# Nanobody replacements against a Paenibacillaceae phage protein

The binder covers a patch of helices, loops and a little strand on a phage protein from Paenibacillaceae. This surface mixes acidic side chains and tyrosines with a lysine and an arginine.

Target sequence: MSDFTVIFTDDTELAEHEAVNKGYRNDVFVKIQEDYYNLKVYDIVRLKQDFESEVEAYGYYSVEPNLVLVTEVSTDNVMKIIAQLYEDGYFHHLKPVDKKIFDLV

Starting nanobody: QVQLVESGGGLAKPGGSLRLSCVATGTDFSGGNMGWYRQAPGKDRELVAEINHRGRTKYADSVKGRFTISRDDAKNAVYLQMSDLKSEDTAVYYCNIKDDHVRDLEPDTEEYWGQGTRVTVSS

A model of the two together, with the target as the first chain:
Amino acid sequence: MSDFTVIFTDDTELAEHEAVNKGYRNDVFVKIQEDYYNLKVYDIVRLKQDFESEVEAYGYYSVEPNLVLVTEVSTDNVMKIIAQLYEDGYFHHLKPVDKKIFDLV
Amino acid sequence: QVQLVESGGGLAKPGGSLRLSCVATGTDFSGGNMGWYRQAPGKDRELVAEINHRGRTKYADSVKGRFTISRDDAKNAVYLQMSDLKSEDTAVYYCNIKDDHVRDLEPDTEEYWGQGTRVTVSS
């Protein structure tokens, strides 16, 4: 039994289709106990594009600690990957986000 | 249907401040580039400020140090804080979003514009 919850802040079918076509989403949060963690999820096509743009403009791409590279940024795939990341202790190395960002309720 | 709604325009005195807001609905723009353009009467539309999805900013020389662009992806919003306003800042300000679809058979950039919000700076 997993002790985590996955939250997609924009979980409409249209938003998922757009994310898959763009190869990127940052609406992915994982709640573990009282803490929330954000993931920036890329596919390789989008990551290569952003790398090239950043290097051309600034000379480097600084990889965020919460960047996760996947084959597809679909909701189903991201759910499976988060379960594996949790099992692997990935979130021990991340800083949680400020809870005020959610302004829940 | 994608919609961009600007707000925060109006009348200001020279040296004053205004804050423009643009909220997008109809799709997720967190991966897109967001920006503000302006058009004064009889002139071409010009870039004022742009912010990419990684938070990198670009400003027109005429507004550097006076204007600040920011974004809030959770609210699908982009903002322009305008300070030390001058009469030459008088224009209609337009919100712009450029969104890349890199996984389609023919990758393309979709571009969306708001209806504009008027800023008038006069003594």

Numbering is sequential along each chain, not by an antibody scheme. Initially, the binder's CDR1 lies near target Lys22 and Asn26, CDR2 meets target Asp50, Glu54 and Glu64, and CDR3 reaches target Asn21, Val45 and Gln49.

However plausible, all structures and binding effects here are computed, not measured. Each candidate is built on and compared with the reference, the best design so far.

## p.Arg54Leu, p.Asp100Ser and p.Val102Thr

Binder Arg54 forms salt bridges with target Glu54 and Glu64, Asp100 hydrogen-bonds to target Gln49, and Val102 rests against target Val45. Per the model, these replacements probably lower affinity. No reliable pose emerges, but leucine cannot form arginine's salt bridges, a possible cost.

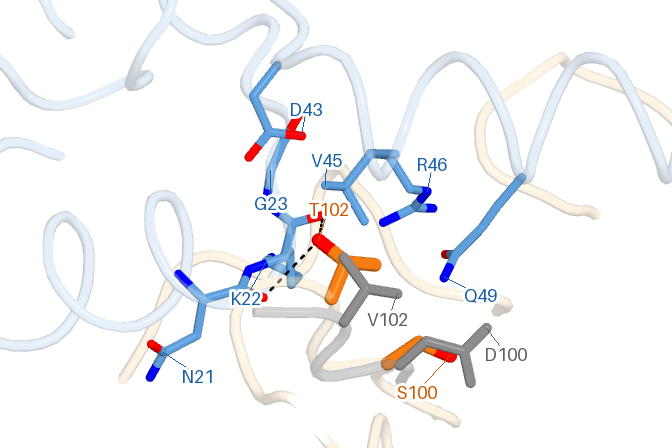
Replacements p.Val102Thr and p.Asp100Ser near target Val45 and Gln49, with old side chains gray, new ones orange and target residues blue. Only one of the repeated predictions is pictured each time, with dashes for its possible hydrogen bonds; the discussion ignores those that don't recur across predictions.

## p.Arg54Asn and p.His101Arg

Besides its salt bridges, binder Arg54 contacts target Tyr61, while His101 hydrogen-bonds to target Glu18. For predicted binding, this pair is detrimental. The new contacts are uncertain; asparagine is neutral and probably too short to span both acids.

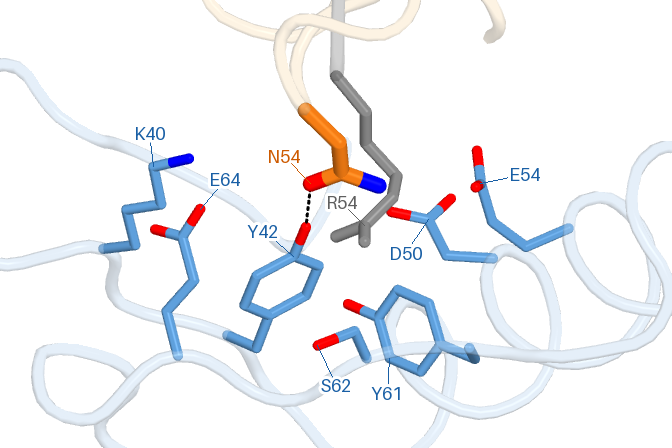
Replacement p.Arg54Asn near target Glu54, Tyr61 and Glu64.

## p.Phe29Glu, p.Arg54Tyr and p.Arg103Trp

Binder Phe29 grazes target Lys22, Arg54 pairs with the two target glutamates, and Arg103 with target Asp43. When these replacements enter the reference, modelled binding is weakened. The pose is unresolved, though removing two positive charges that face acids is a likely liability.

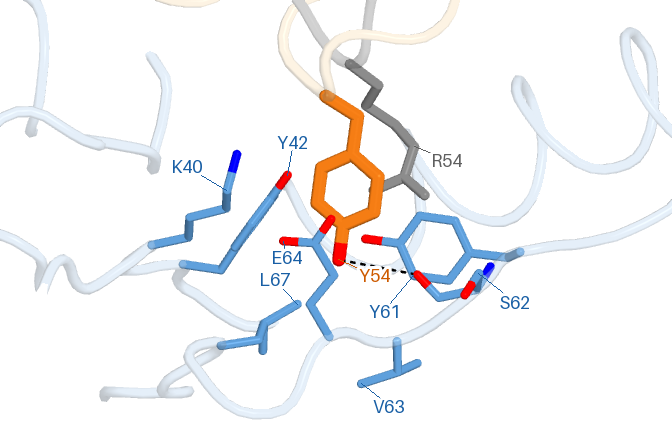
Replacement p.Arg54Tyr near target Tyr42, Tyr61 and Glu64.

## p.His101Asn and p.Pro107Gly

Binder His101 hydrogen-bonds to target Glu18, and Pro107 has no lasting contact. Modelled in complex with the target, this variant is seemingly a stronger binder, and it becomes the reference.

Binder Asn101 now bonds to the backbone of target Asn21. The binder backbone at 100 and 102 gains hydrogen bonds to target Gln49, while Arg103 loses some contact with target Asn21. Glycine may let the loop settle differently, but neither replacement is tested alone.

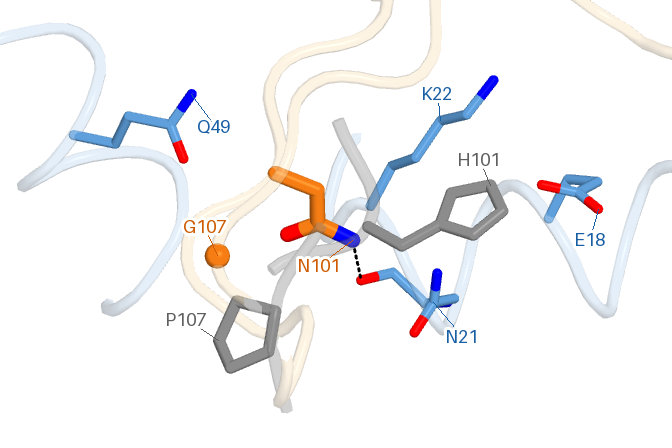
Replacements p.His101Asn and p.Pro107Gly with target Glu18, Asn21 and Gln49.

## p.Gly55Arg, p.Asn101Gln and p.Arg103Glu

Binder Gly55 has no stable partner, Asn101 bonds to target Asn21, and Arg103 pairs with target Asp43. The takeaway: predicted binding deteriorates sharply. No dependable pose is available, so repulsion between binder Glu103 and target Asp43 is only a possible contributor.

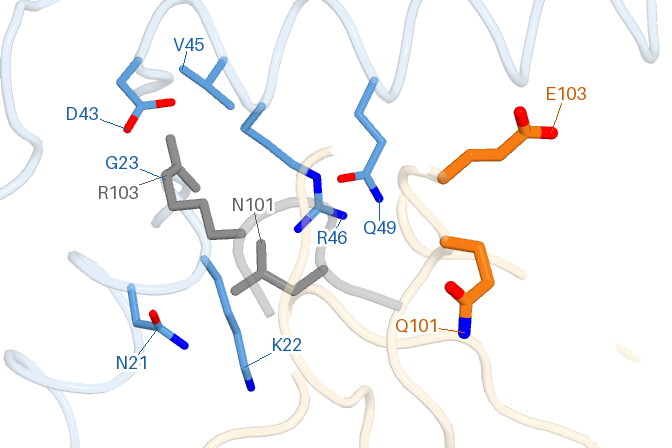
Replacements p.Arg103Glu and p.Asn101Gln, laid onto the earlier pose, near target Asn21 and Asp43.

## p.Gly55Arg, p.Asp100Phe and p.Arg103Glu

Binder Gly55 and Arg103 change again, now alongside Asp100, whose backbone bonds to target Gln49. Per the model, this set probably does not alter affinity, and the reference stays.

The pose shifts. Binder Phe100 lies against target Arg46 and Gln49, Glu103 only brushes target Asn21, and Arg55 finds no partner. The added packing may offset the lost salt bridge.

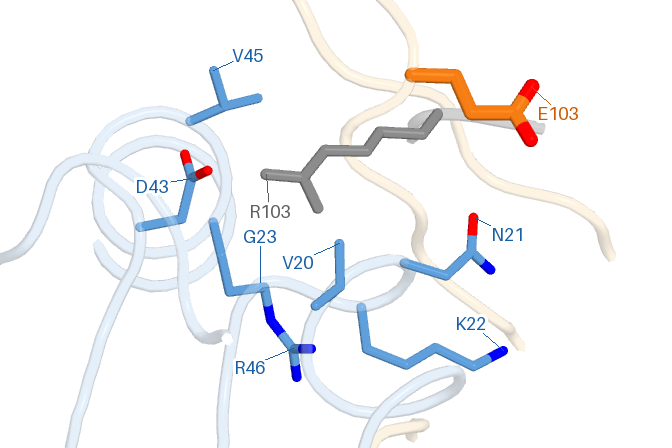
Replacement p.Arg103Glu with target Asn21, Asp43 and Val45.

## p.Asp28Thr, p.Phe29Tyr and p.Arg56Thr

The backbone of binder Asp28 bonds to target Lys22, Phe29 lacks steady contact, and Arg56 pairs with target Glu54 while leaning on target Tyr58. For computed binding, the combination is detrimental. Its placement is uncertain, but losing the arginine's salt bridge could explain this.

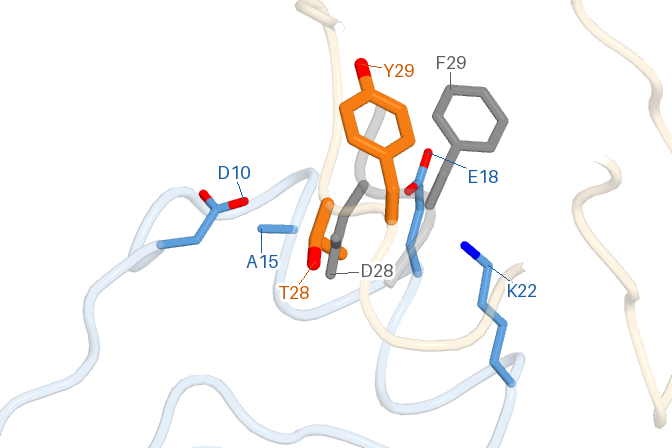
Replacements p.Asp28Thr and p.Phe29Tyr near target Glu18 and Lys22.

## p.Arg56Asp and p.Asn101Tyr

Binder Arg56 engages target Glu54 and Tyr58, and Asn101 the backbone of target Asn21. With this pair in the reference, predicted binding is greatly weakened. No trustworthy pose results. Aspartate plausibly repels target Glu54, and tyrosine may crowd CDR3.

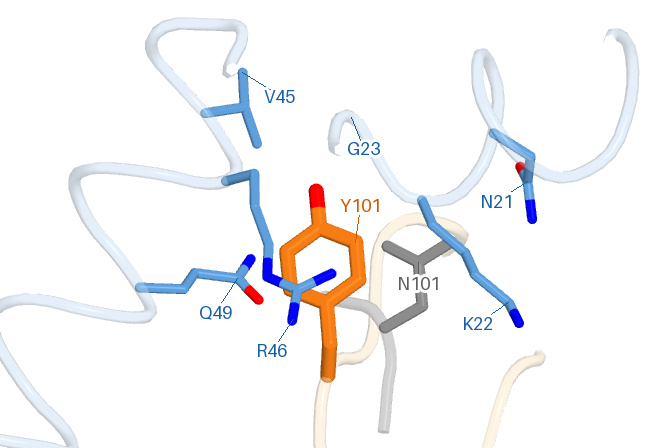
Replacement p.Asn101Tyr near target Asn21, Arg46 and Gln49.

## p.Ser30Lys, p.Asn52Asp and p.Arg56Asn

Binder Ser30 skims target Tyr24 and Asn26, while binder Asn52 and Arg56 both engage target Glu54. As modelled, the variant is seemingly a weaker binder. Its geometry is unsettled, but adding an acid and removing a base beside that glutamate is probably unfavorable.

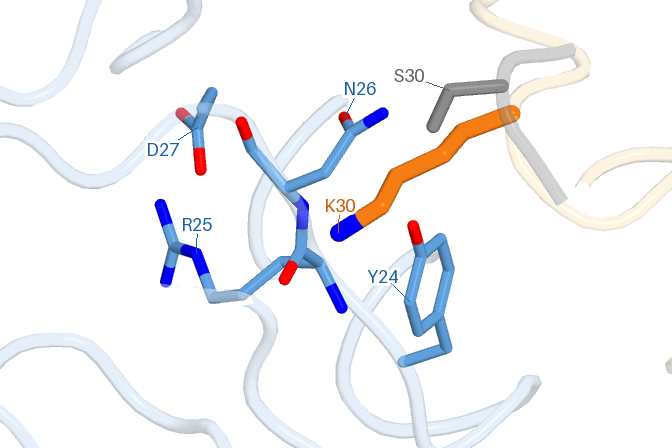
Replacement p.Ser30Lys, laid onto the earlier pose, near target Tyr24 and Asn26.

## p.Ser30Asn, p.Asn101Lys and p.Arg103Ser

Binder Ser30 lightly touches target Tyr24 and Asn26, Asn101 bonds to target Asn21, and Arg103 pairs with target Asp43. The takeaway here: expected binding deteriorates. Without a clear pose, disruption of CDR3's polar contacts is a tentative explanation.

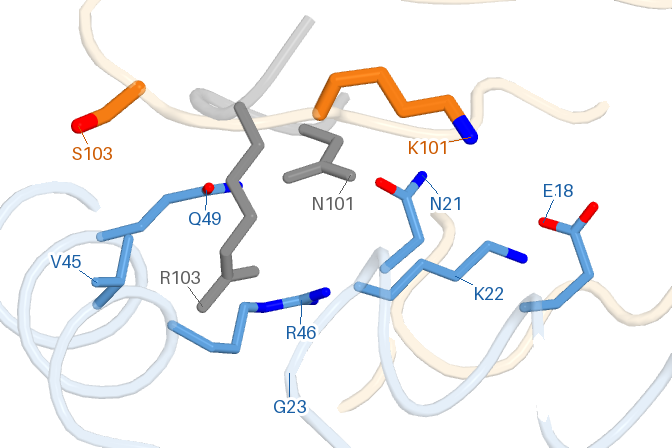
Replacements p.Arg103Ser and p.Asn101Lys, laid onto the earlier pose, near target Asn21 and Val45.

## p.His53Met and p.Arg56Tyr

Binder His53 sits against target Tyr24 and hydrogen-bonds to target Arg46 and Asp50. Binder Arg56 pairs with target Glu54. Per the model, these replacements probably lower affinity substantially. The new contacts are unknown, but methionine cannot reproduce histidine's hydrogen bonds and tyrosine lacks arginine's charge, so both may contribute.

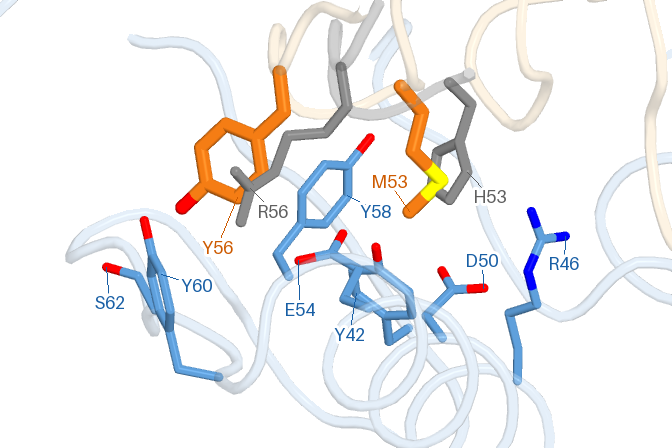
Replacements p.His53Met and p.Arg56Tyr near target Asp50, Glu54 and Tyr58.

## p.Asn33Pro, p.Asp100Phe and p.Asn101Gln

Binder Asn33 has no steady contact, the Asp100 backbone bonds to target Gln49, and Asn101 bonds to target Asn21. For predicted binding, this set is strongly beneficial, and all three replacements are carried forward.

In a shifted pose, binder Phe100 packs against target Arg46, Gln49 and Ser53. The Gln101 backbone bonds to target Gln49, and Pro33 grazes target Ser53. Binder Thr27 gains a hydrogen bond to target Lys22, and Ser30 gains contacts with target Tyr24 and Arg46.

The ring plausibly covers the nonpolar portions of these helical side chains. However, Phe100 also appears in a neutral candidate and Gln101 in a much poorer one, so the credit belongs to the combination.

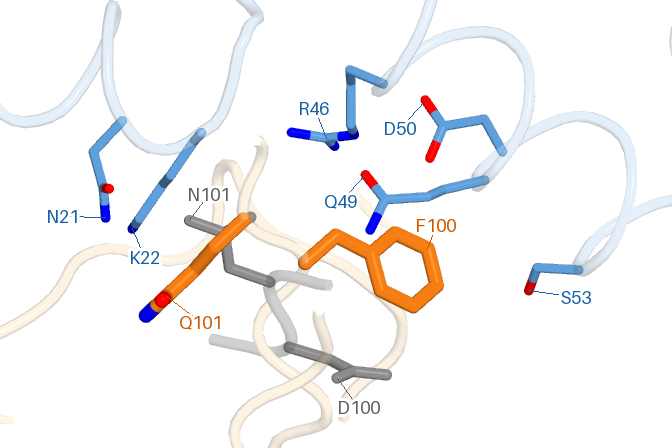
Replacements p.Asp100Phe and p.Asn101Gln near target Arg46, Gln49 and Ser53.

## p.Arg103Glu and p.Glu111Asp

In the new reference, neither binder Arg103 nor Glu111 holds a steady target contact. When both are replaced, modelled binding is weakened. Glu103 brushes target Asn21, Asp111 remains unengaged, and binder Thr27 and Ser30 lose their recent gains, suggesting an indirect effect.

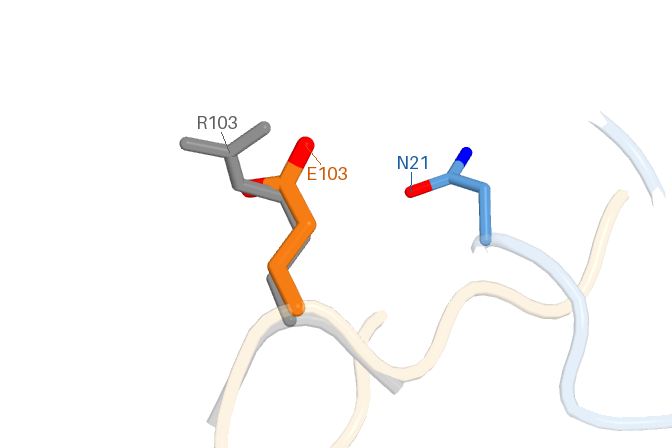
Replacement p.Arg103Glu beside target Asn21.

## p.Arg103Glu, p.Leu105Gly and p.Asp108Thr

Binder Arg103 has no lasting partner, Leu105 grazes target Val45, and the Asp108 backbone bonds to target Gln49. The modelled variant is seemingly a stronger binder and becomes the reference.

The new residues keep the same contact pattern, while binder Val102 loses packing against target Asn21, Lys22 and Gly23. The contacts do not explain the gain.

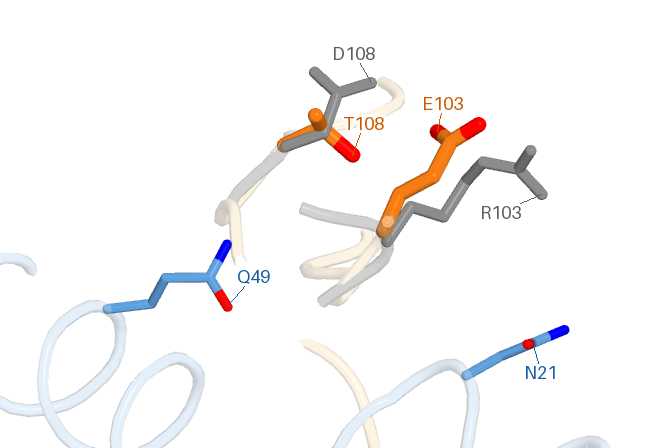
Replacements p.Asp108Thr and p.Arg103Glu with target Asn21 and Gln49.

## p.Gly55Arg, p.Asp104Gly and p.Glu111Asp

None of these binder positions steadily touches the target. The takeaway for this trio: computed binding deteriorates. The new residues also stay unengaged. Although binder Val102 regains some packing, CDR1 loses a hydrogen bond and a salt bridge to target Lys22, along with packing against target Tyr24, which may matter more.

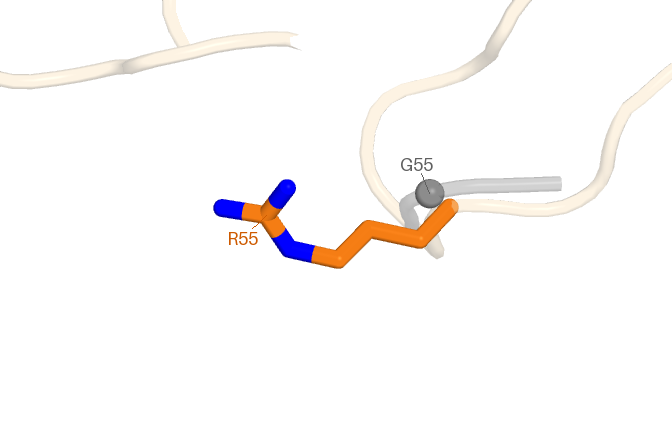
Replacement p.Gly55Arg, with no target residue close enough to draw.

## p.Asp99Asn and p.Glu106Tyr

Binder Asp99 forms a salt bridge with target Lys22, and Glu106 skims target Val45. Per the model, the pair probably lowers affinity. Asn99 holds no steady contact, Tyr106 still only skims the valine, and CDR1 loses contacts. Removing the charge opposite the lysine is a likely cause.

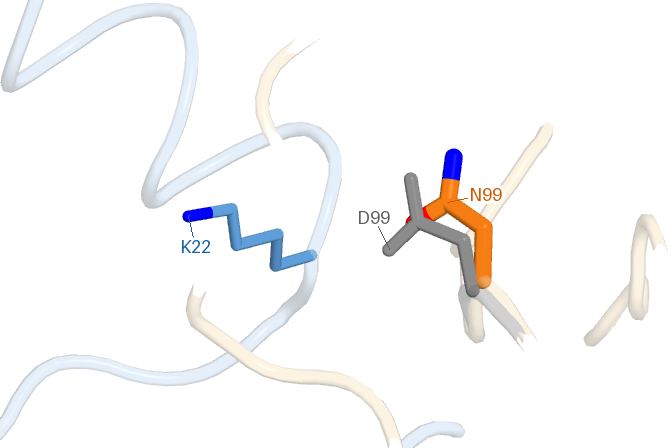
Replacement p.Asp99Asn beside target Lys22.

## p.Gly55Arg and p.Glu111Asp

Binder Gly55 and Glu111 both lack stable target partners. For predicted binding, replacing them is detrimental. Neither new residue engages, and CDR1 again loses contacts with target Lys22 and Tyr24. The pair thus carries a cost even without p.Asp104Gly, presumably an indirect one.

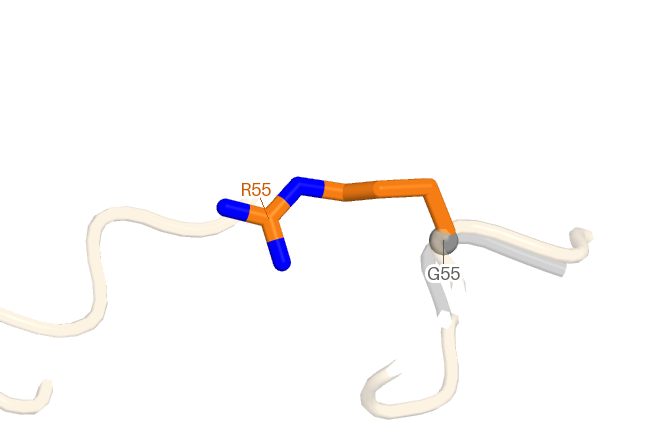
Replacement p.Gly55Arg, with no target residue within drawing range.

## The resulting design

The best design carries p.Asn33Pro, p.Asp100Phe, p.His101Gln (by way of asparagine), p.Arg103Glu, p.Leu105Gly, p.Pro107Gly and p.Asp108Thr. It is predicted to bind far better than the start, with moderate confidence in the modelled interface.

Final sequence: QVQLVESGGGLAKPGGSLRLSCVATGTDFSGGPMGWYRQAPGKDRELVAEINHRGRTKYADSVKGRFTISRDDAKNAVYLQMSDLKSEDTAVYYCNIKDFQVEDGEGTTEEYWGQGTRVTVSS

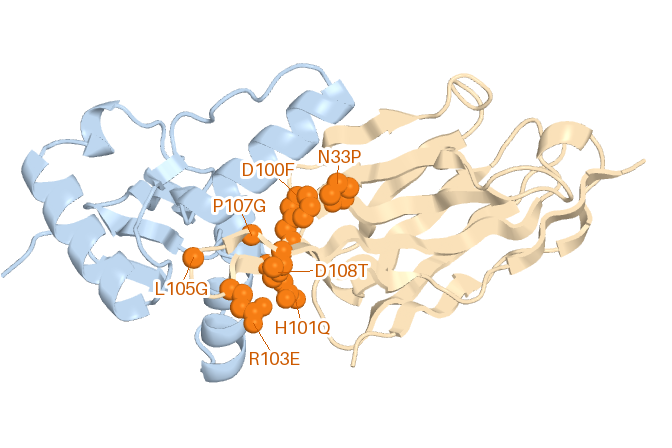
The final complex, with the target pale blue, the binder pale orange and side chains that differ from the start as orange spheres.

## What this target wants from a binder

The predictions favor a polar, positively charged CDR2: Arg54 and Arg56 against the target's glutamates and tyrosines, Asn52 bonding to target Glu54, and His53 to target Asp50. Every candidate that replaces one of these fares worse, though always with other replacements present.

Around target Lys22, they favor acids at binder 28 and 99 and a hydrogen-bonding Thr27. Along the target helix from Val45 to Ser53, they favor nonpolar packing by binder Phe100 and Val102, in the company of Pro33 and Gln101, plus a backbone hydrogen bond to target Gln49. Glutamate at binder 103 gives mixed results depending on the accompanying replacements.

The predictions argue against stripping CDR2 of its arginines, placing acids beside target Glu54, or neutralizing binder Asp99. They also disfavor combining p.Gly55Arg with p.Glu111Asp in the final design, where even replacements outside the contact surface appear to loosen CDR1.